The starting design was an antibody Fv sitting across a helical face of a roadblock/LC7 domain-containing protein from Pseudonocardia, and reaching the loops on either side. Every complex described here was modeled, and every binding outcome is a prediction from those models rather than a measurement.

Target sequence: MDRVTDTESLCAELREVLTEVIGVSGALIATGDGMLIAAECEDSLHAESIAALAAATSGVGAQFAYLMRLGELGGTVVQGNKGCVAVHPIGENAILVLYGTDGPNVARLHLAVRQALPRVEAALMAYQR

Starting design: VH: EVQLVESGGGLVQPGGSLRLSCAASGFTLLFLNTHWVRQAPGKGLEWVGWIFALIGLTDYADSVKGRFTISADTSKNTAYLQMNSLRAEDTAVYYCARGLRTLDYWGQGTLVTVSS VL: DIQMTQSPSSLSASVGDRVTITCRASQDIDKYLAWYQQKPGKAPKLLIYSASTLQSGVPSRFSGSGSGTDFTLTISSLQPEDFATYYCQQSYTPSQTFGQGTKVEIK

Predicted starting complex, target first:
């Protein structure tokens, strides 16, 4: 069967989520092997490189959680002094990346992931059907 | 389409060596664990070991430790099981599978027979 | 090593029956238990992970429950394609362990 590859509907869902979630500057969805699926982010970002970084980050984070008995990987946060990025699994084969560039507010980013994840997961499941 | 294909099985004498390959397609094995699991004829599943290819981290079952080595060539998207000092009890179908905790895709298996 | 003991080792059932298979761990493994189905000459297929989460594409007649040491796989209404051997697997430790298997046969 032909696979639906129109990413615009997924990007539209990301835009809608970004409108509703405070403190988030952009979002990306990547496969577990680091391929970009969809992005709503600043043009200055190289989204394909960020997708690859997300896969590596998720892989290392999962090893930490497994070997250190932290339970299931909930996500990984990289905090800089000017912003934060969250890398969070979507099911078993995809990754959500959310970032904010308005200061290092990790608590707001965690809230943003919690608000966004169910909607993005639902949209991704529909896109892949 | 995600696929794993094992190859390299065959007949080998006790004390011999054999190298199995696990070629992955439809995904990169770089960011996931690749496992080897074996099944002796008429018996259950036995975990052999895994590799996390990104940094070459491995772990092995006690029954094969020191004799078996798992490696990966990420440029070929392929994992390997090097089996040395083979014993009759190593006779099994060898599967490769991917996953961290659970094994969501498996190859078809390759038969290794260790017999005089 | 963590031992995984399945019960029963085999059973006979008819299409439409409710089938229950149990798995007991030798120590607390939290919820880190998976169930696999294997048909003759085929590789195992993941059915359930994290004790109760159904893998994508697996029919809803399959369900899992339990935590700690005692776990159950249930098939609510057995179908012809469900005659197979079922394995539980713990992934609490990096060195994983499978149960010995439960063969489900047609009556």

Numbering runs sequentially along each chain, and binder residues are labeled heavy or light. In the middle of the site, heavy Phe52 lay against target Gly59, Val60 and Gln63, while heavy Leu100 covered target Ala62. To one side, heavy Phe31 rested on target Asp33, Ala55 and Ala56. To the other, target Tyr66 was surrounded by heavy Arg101, light Pro94, light Gln96 and the backbone of light Thr93.

The first design made one swap in CDR-L3, light Thr93Ile, and predicted affinity rose. The hydrogen bond to target Tyr66 survived, since it used the backbone and did not need threonine's hydroxyl. Elsewhere, heavy Trp50 gained contact with target Leu67, so the benefit may have been indirect. This became the running best.

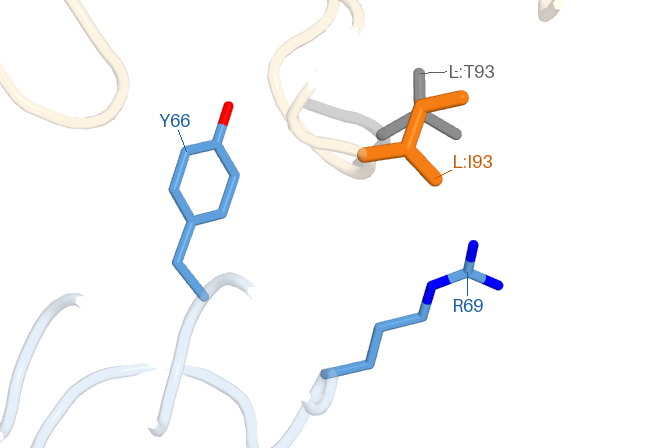
Light Thr93Ile, with the old side chain in gray, the new one in orange, and target Tyr66 and Arg69 in blue. Dashes in these pictures mark polar contacts in a single prediction; the text goes by what most predictions agree on, which may be fewer bonds.

Heavy Leu29Ile, heavy Phe31Tyr and light Ser91Gly together came out ahead in the prediction. In CDR-H1, the tyrosine covered the same target Asp33, Ala55 and Ala56 as phenylalanine had, and heavy position 29 still made no lasting contact. Light position 91 only grazed target Tyr66 either way, while light Pro94 lost its packing against that ring. These contacts do not explain the gain, but all three swaps were carried forward.

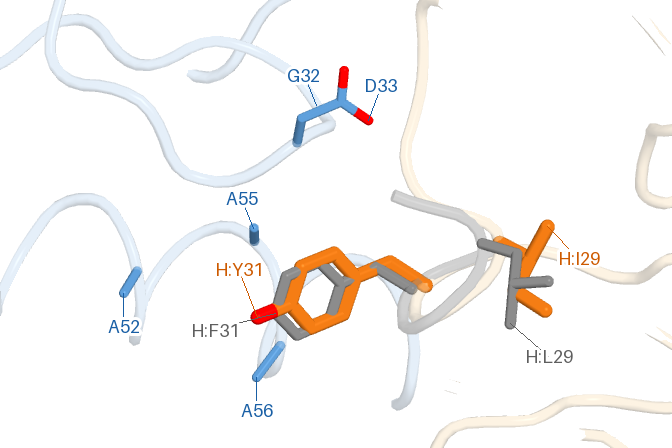
Heavy Phe31Tyr and Leu29Ile, shown with target Asp33, Ala55 and Ala56.

With heavy Phe52Lys in CDR-H2, predicted affinity fell sharply. Lysine made hydrogen bonds to target Gln63 and the backbone of target Gly59, but gave up the ring's packing over target Gly59 and Val60. A glycine leaves a shallow spot on a helix, which a flat ring probably covers better than a flexible, charged chain. The swap was dropped.

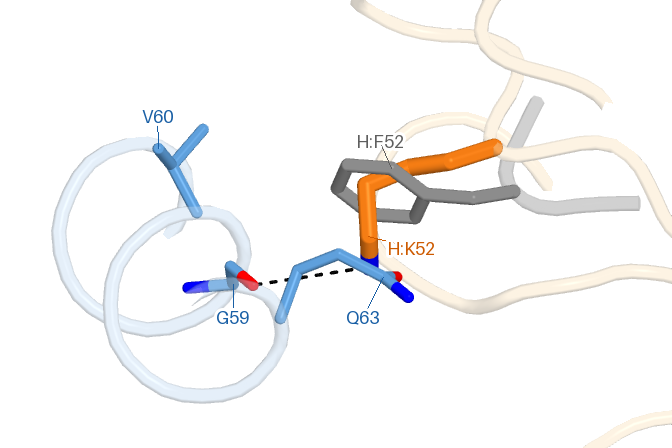
Heavy Phe52Lys beside target Gly59, Val60 and Gln63.

Heavy Phe52Thr was also expected to reduce affinity greatly. The model found no reliable placement for this design, so its contacts could not be read. Threonine is plausibly too short to cover the same patch, and phenylalanine stayed.

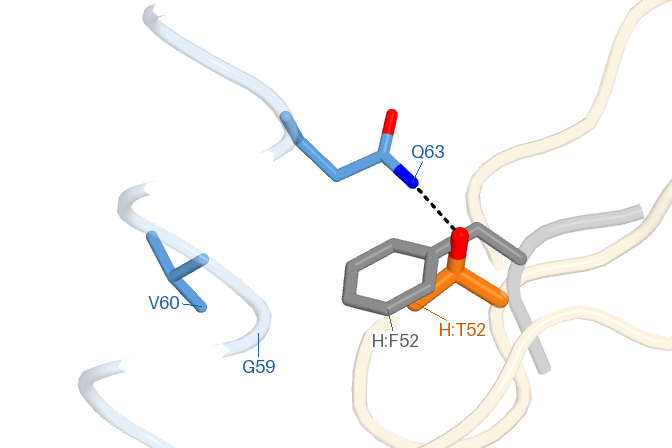
Heavy Phe52Thr, shown with target Gly59, Val60 and Gln63.

The next design combined heavy Leu57Gly, light Ser50Gly and light Ile93Leu, and came out far behind in the prediction. The glycines removed glancing contacts, from heavy Leu57 to target Gln63 and Leu67 and from light Ser50 to target Glu72. Light Leu93 kept the backbone bond to target Tyr66, but light Lys31 lost its salt bridge to target Glu72. The glycines may also have loosened their loops. Nothing was kept.

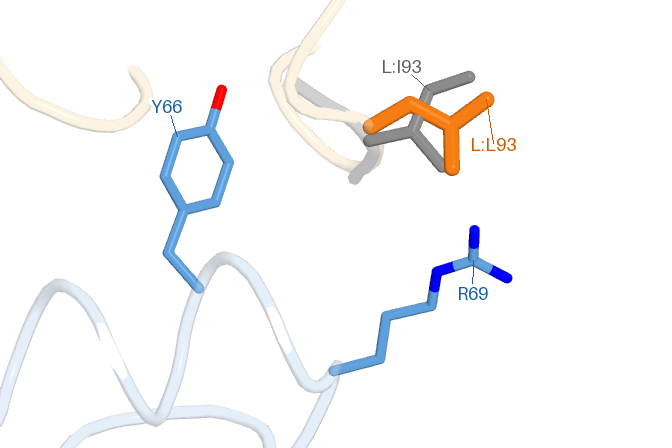
Light Ile93Leu near target Tyr66 and Arg69.

For heavy Phe52Leu, heavy Leu54Val and light Gln96Val, predicted affinity was much lower. Heavy Leu52 packed only against target Gln63, and heavy Val54 left target Ala56 to brush target Val60. Light Val96 could not form glutamine's hydrogen bond to target Tyr66. New contacts to that tyrosine from light Gly91 and Pro94 apparently did not compensate, and the running best stood.

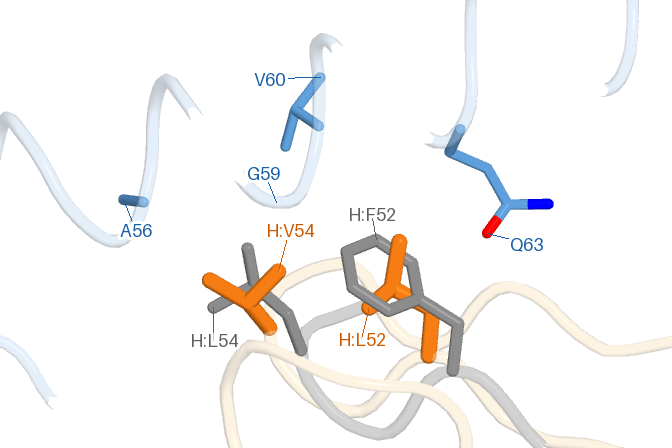
Heavy Phe52Leu and Leu54Val with target Ala56, Gly59, Val60 and Gln63.

Swapping in heavy Tyr31Glu, light Tyr92Phe and light Ile93Phe made predicted affinity fall steeply. The glutamate lost contact with target Ala55 and Ala56 and put a negative charge beside target Asp33, a likely source of repulsion. Both new phenylalanines lay against target Arg69, and the backbone bond to target Tyr66 held. That makes glutamate the main suspect in this discarded design, though it was not tested alone.

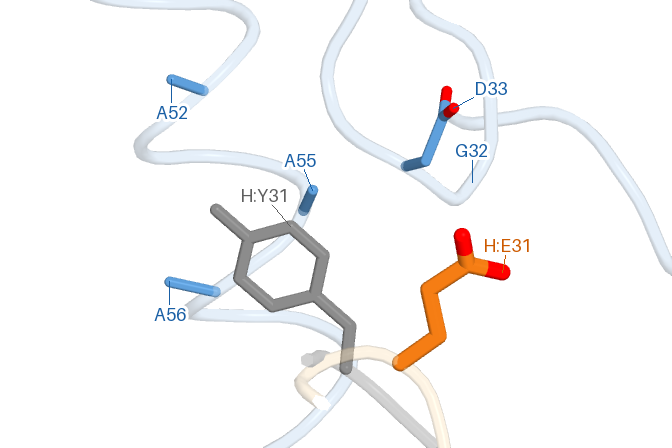
Heavy Tyr31Glu with target Gly32, Asp33, Ala55 and Ala56.

Heavy Thr28Phe, heavy Leu100Ile and light Tyr32Arg finished far behind in the prediction and were set aside. The phenylalanine reached target Met35, the isoleucine still covered target Ala62 and Tyr66, and the arginine traded a hydrogen bond to the target backbone for salt bridges with target Glu72 and Glu92. However, light Lys31 and Tyr49 lost their own bonds to those glutamates, so the new pairings may simply have displaced existing ones.

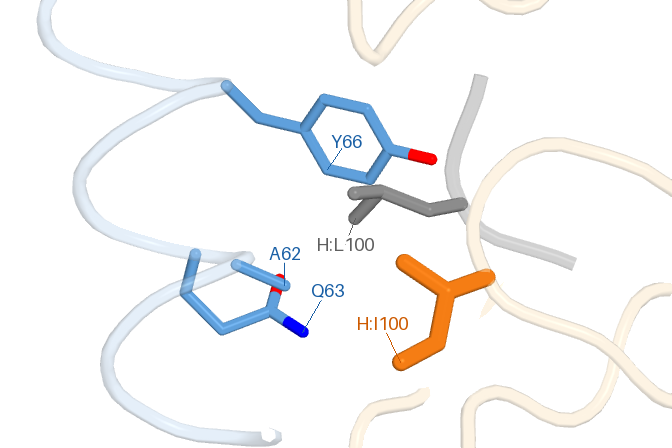
Heavy Leu100Ile beside target Ala62, Gln63 and Tyr66.

On its own, heavy Tyr31Leu lowered predicted affinity. Leucine touched the same target Asp33, Ala55 and Ala56, but nearby heavy Thr28 lost its backbone hydrogen bond to target Asp33. A broad ring may fit over these small alanines, and support the loop, better than a branched chain. Tyrosine was retained.

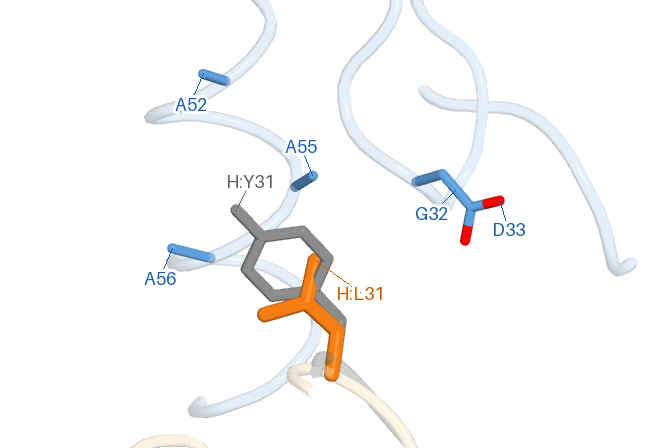
Heavy Tyr31Leu with target Asp33, Ala55 and Ala56.

A design with light Lys31Ser, Gly91Ser and Tyr92Phe came out behind in the prediction. Light Ser31 lost the lysine's salt bridge to target Glu72, although heavy Arg101 picked one up. Light Phe92 only skimmed target Arg69, where tyrosine had packed, and light position 91 remained marginal. The thinner contact with this charged target loop may explain the decline, and none of the swaps was kept.

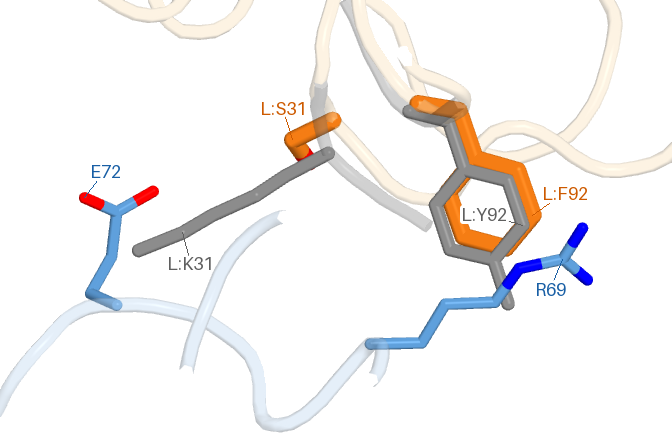
Light Tyr92Phe and Lys31Ser with target Arg69 and Glu72.

Heavy Tyr31Phe, heavy Leu100Asn and light Gln96Arg were expected to reduce affinity substantially. Heavy Phe31 kept the tyrosine's contacts, but the polar asparagine in CDR-H3 let go of target Ala62. The binder shifted, and target Tyr66 lost its hydrogen bonds to light positions 93 and 96. Arginine may be too long to stand in for glutamine there. The running best was unchanged.

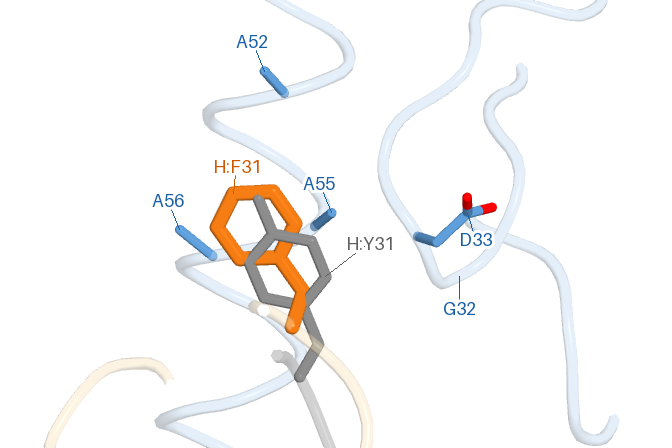
Heavy Tyr31Phe near target Asp33, Ala55 and Ala56.

Predicted affinity was also far lower with heavy Leu100His, light Lys31Tyr and light Gly91Phe. Histidine touched target Gly59 and Ala62 but no longer target Tyr66, and light Tyr31 offered nothing in place of the salt bridge to target Glu72. For all its bulk, light Phe91 hardly met the target. These swaps were dropped.

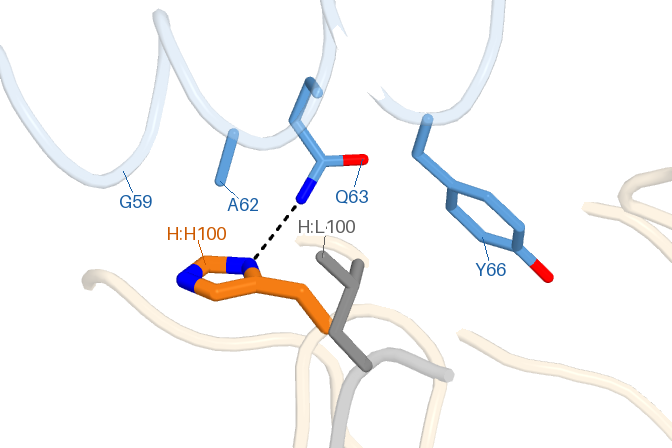
Heavy Leu100His with target Gly59, Ala62, Gln63 and Tyr66.

Next came heavy Phe52Leu, heavy Leu100Arg and light Pro94Phe, which landed far behind in the prediction and were not kept. No dependable pose emerged. All three original residues had packed against the target helix, so disrupted nonpolar packing is a reasonable guess, but the blame cannot be divided.

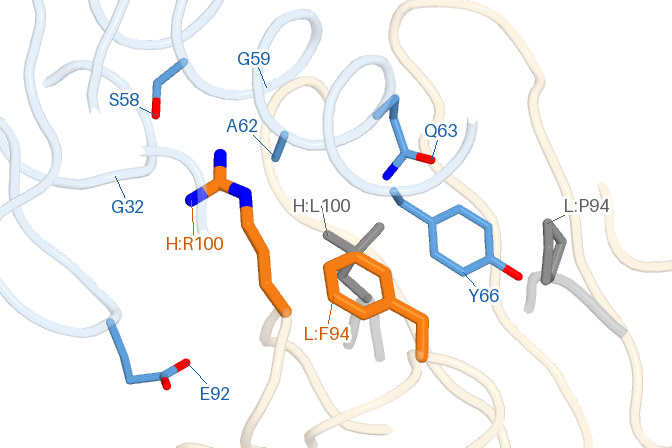
Heavy Leu100Arg and light Pro94Phe, shown with target Ala62, Gln63 and Tyr66.

When heavy Leu100Asn was combined with light Tyr92Phe and Pro94Phe, predicted affinity again fell a long way, and the binder's placement was uncertain. Light Pro94 had rested on target Leu67, and since proline restrains the backbone, replacing it could have reshaped CDR-L3. Asparagine also removed leucine's nonpolar surface. The running best held.

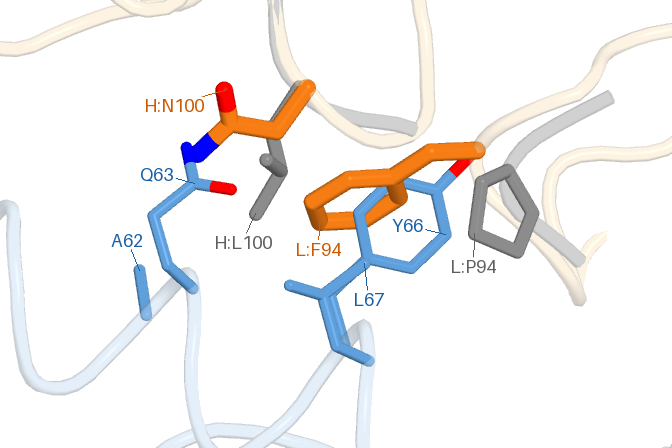
Light Pro94Phe and heavy Leu100Asn laid onto the earlier design's pose, with target Ala62, Gln63, Tyr66 and Leu67.

Heavy Leu54Met left predicted affinity about the same. Methionine kept the contact with target Ala56 and also reached target Val60. This CDR-H2 position seemed to accept either nonpolar chain, with no clear reward for the added contact, so leucine stayed.

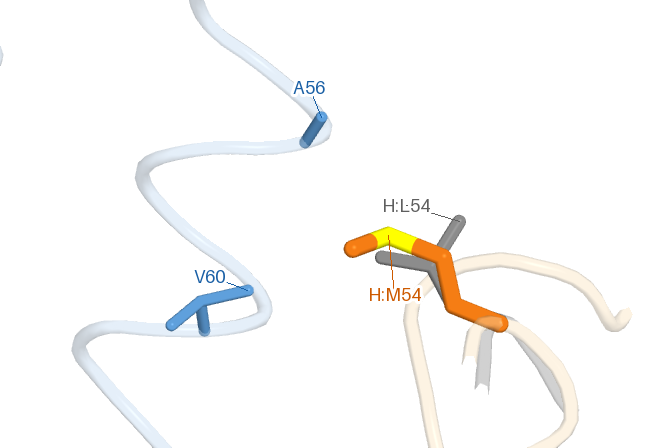
Heavy Leu54Met beside target Ala56 and Val60.

With heavy Phe27Lys, heavy Tyr31Phe and light Ser95Thr, predicted affinity was higher. Where heavy Phe27 had only brushed target Asp33, lysine lay along it and hydrogen-bonded to target Asn93. Heavy Phe31 preserved the ring's contacts, and light position 95 stayed clear of the target. The lysine, well suited to this polar edge, is a plausible cause but was not isolated. All three swaps entered the running best.

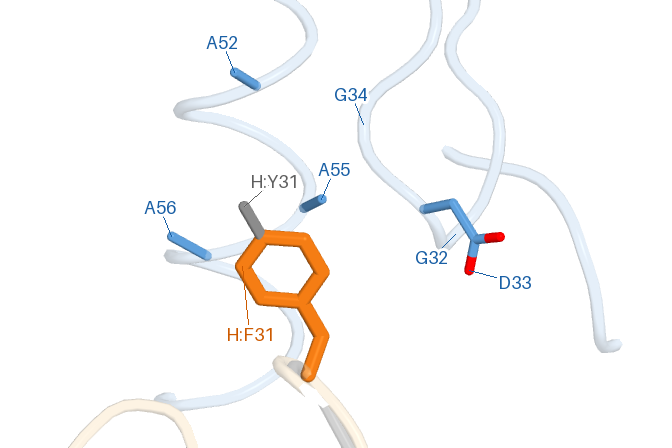
Heavy Tyr31Phe with target Asp33, Gly34, Ala55 and Ala56.

Heavy Lys27Phe, light Gly91Ser and light Ile93Thr restored three starting residues, and predicted affinity fell sharply. The hydrogen bond to target Asn93 disappeared, contact with target Asp33 thinned, and light Tyr32 lost a hydrogen bond to target Glu72. The two swapped light positions met target Tyr66 as before. The replaced residues appeared to matter as a group, and they were retained.

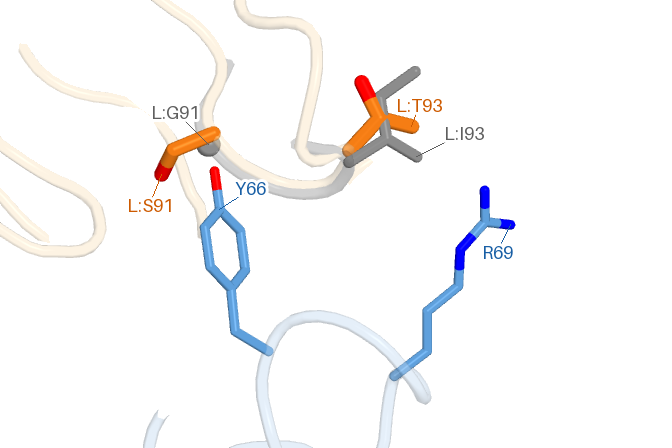
Light Ile93Thr and Gly91Ser with target Tyr66 and Arg69.

The best design overall carried heavy Phe27Lys and Leu29Ile with light Ser91Gly, Thr93Ile and Ser95Thr. Its predicted affinity was far higher than the starting design's, and its interface was modeled with confidence.

Final design: VH: EVQLVESGGGLVQPGGSLRLSCAASGKTILFLNTHWVRQAPGKGLEWVGWIFALIGLTDYADSVKGRFTISADTSKNTAYLQMNSLRAEDTAVYYCARGLRTLDYWGQGTLVTVSS VL: DIQMTQSPSSLSASVGDRVTITCRASQDIDKYLAWYQQKPGKAPKLLIYSASTLQSGVPSRFSGSGSGTDFTLTISSLQPEDFATYYCQQGYIPTQTFGQGTKVEIK

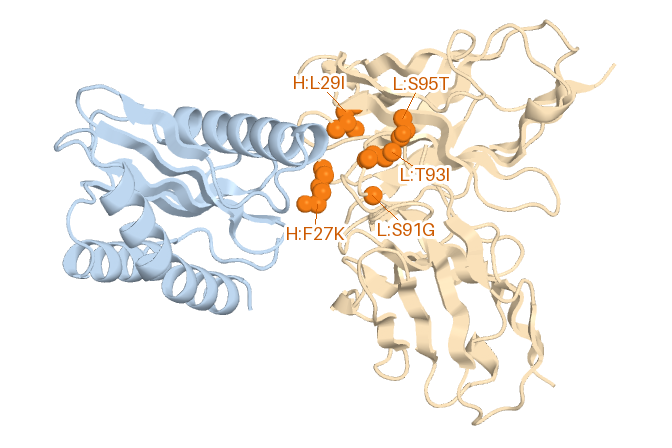
The whole final complex, with the target in pale blue, the binder in pale orange, and side chains that differ from the start as orange spheres.

For this target, the predictions favor aromatic and nonpolar cover over the small residues of the helix. The clearest case is phenylalanine at heavy 52, over target Gly59 and Val60. Heavy 31 suits phenylalanine or tyrosine against target Ala55 and Ala56, and heavy 54 takes leucine or methionine. Leucine looks preferable at heavy 100, though its replacements were only tried alongside other swaps.

Around target Tyr66 and Leu67, the favored arrangement keeps heavy Trp50 and Arg101 with light Ile93, Pro94 and Gln96. At the edges, the better designs used polar partners: heavy Lys27 by target Asp33 and Asn93, light Lys31 and Tyr32 by target Glu72, and light Tyr92 on target Arg69. The predictions argue against a small or charged residue at heavy 52 and, less directly, against an acid beside target Asp33 or any swap that gives up the hydrogen bonds to target Tyr66.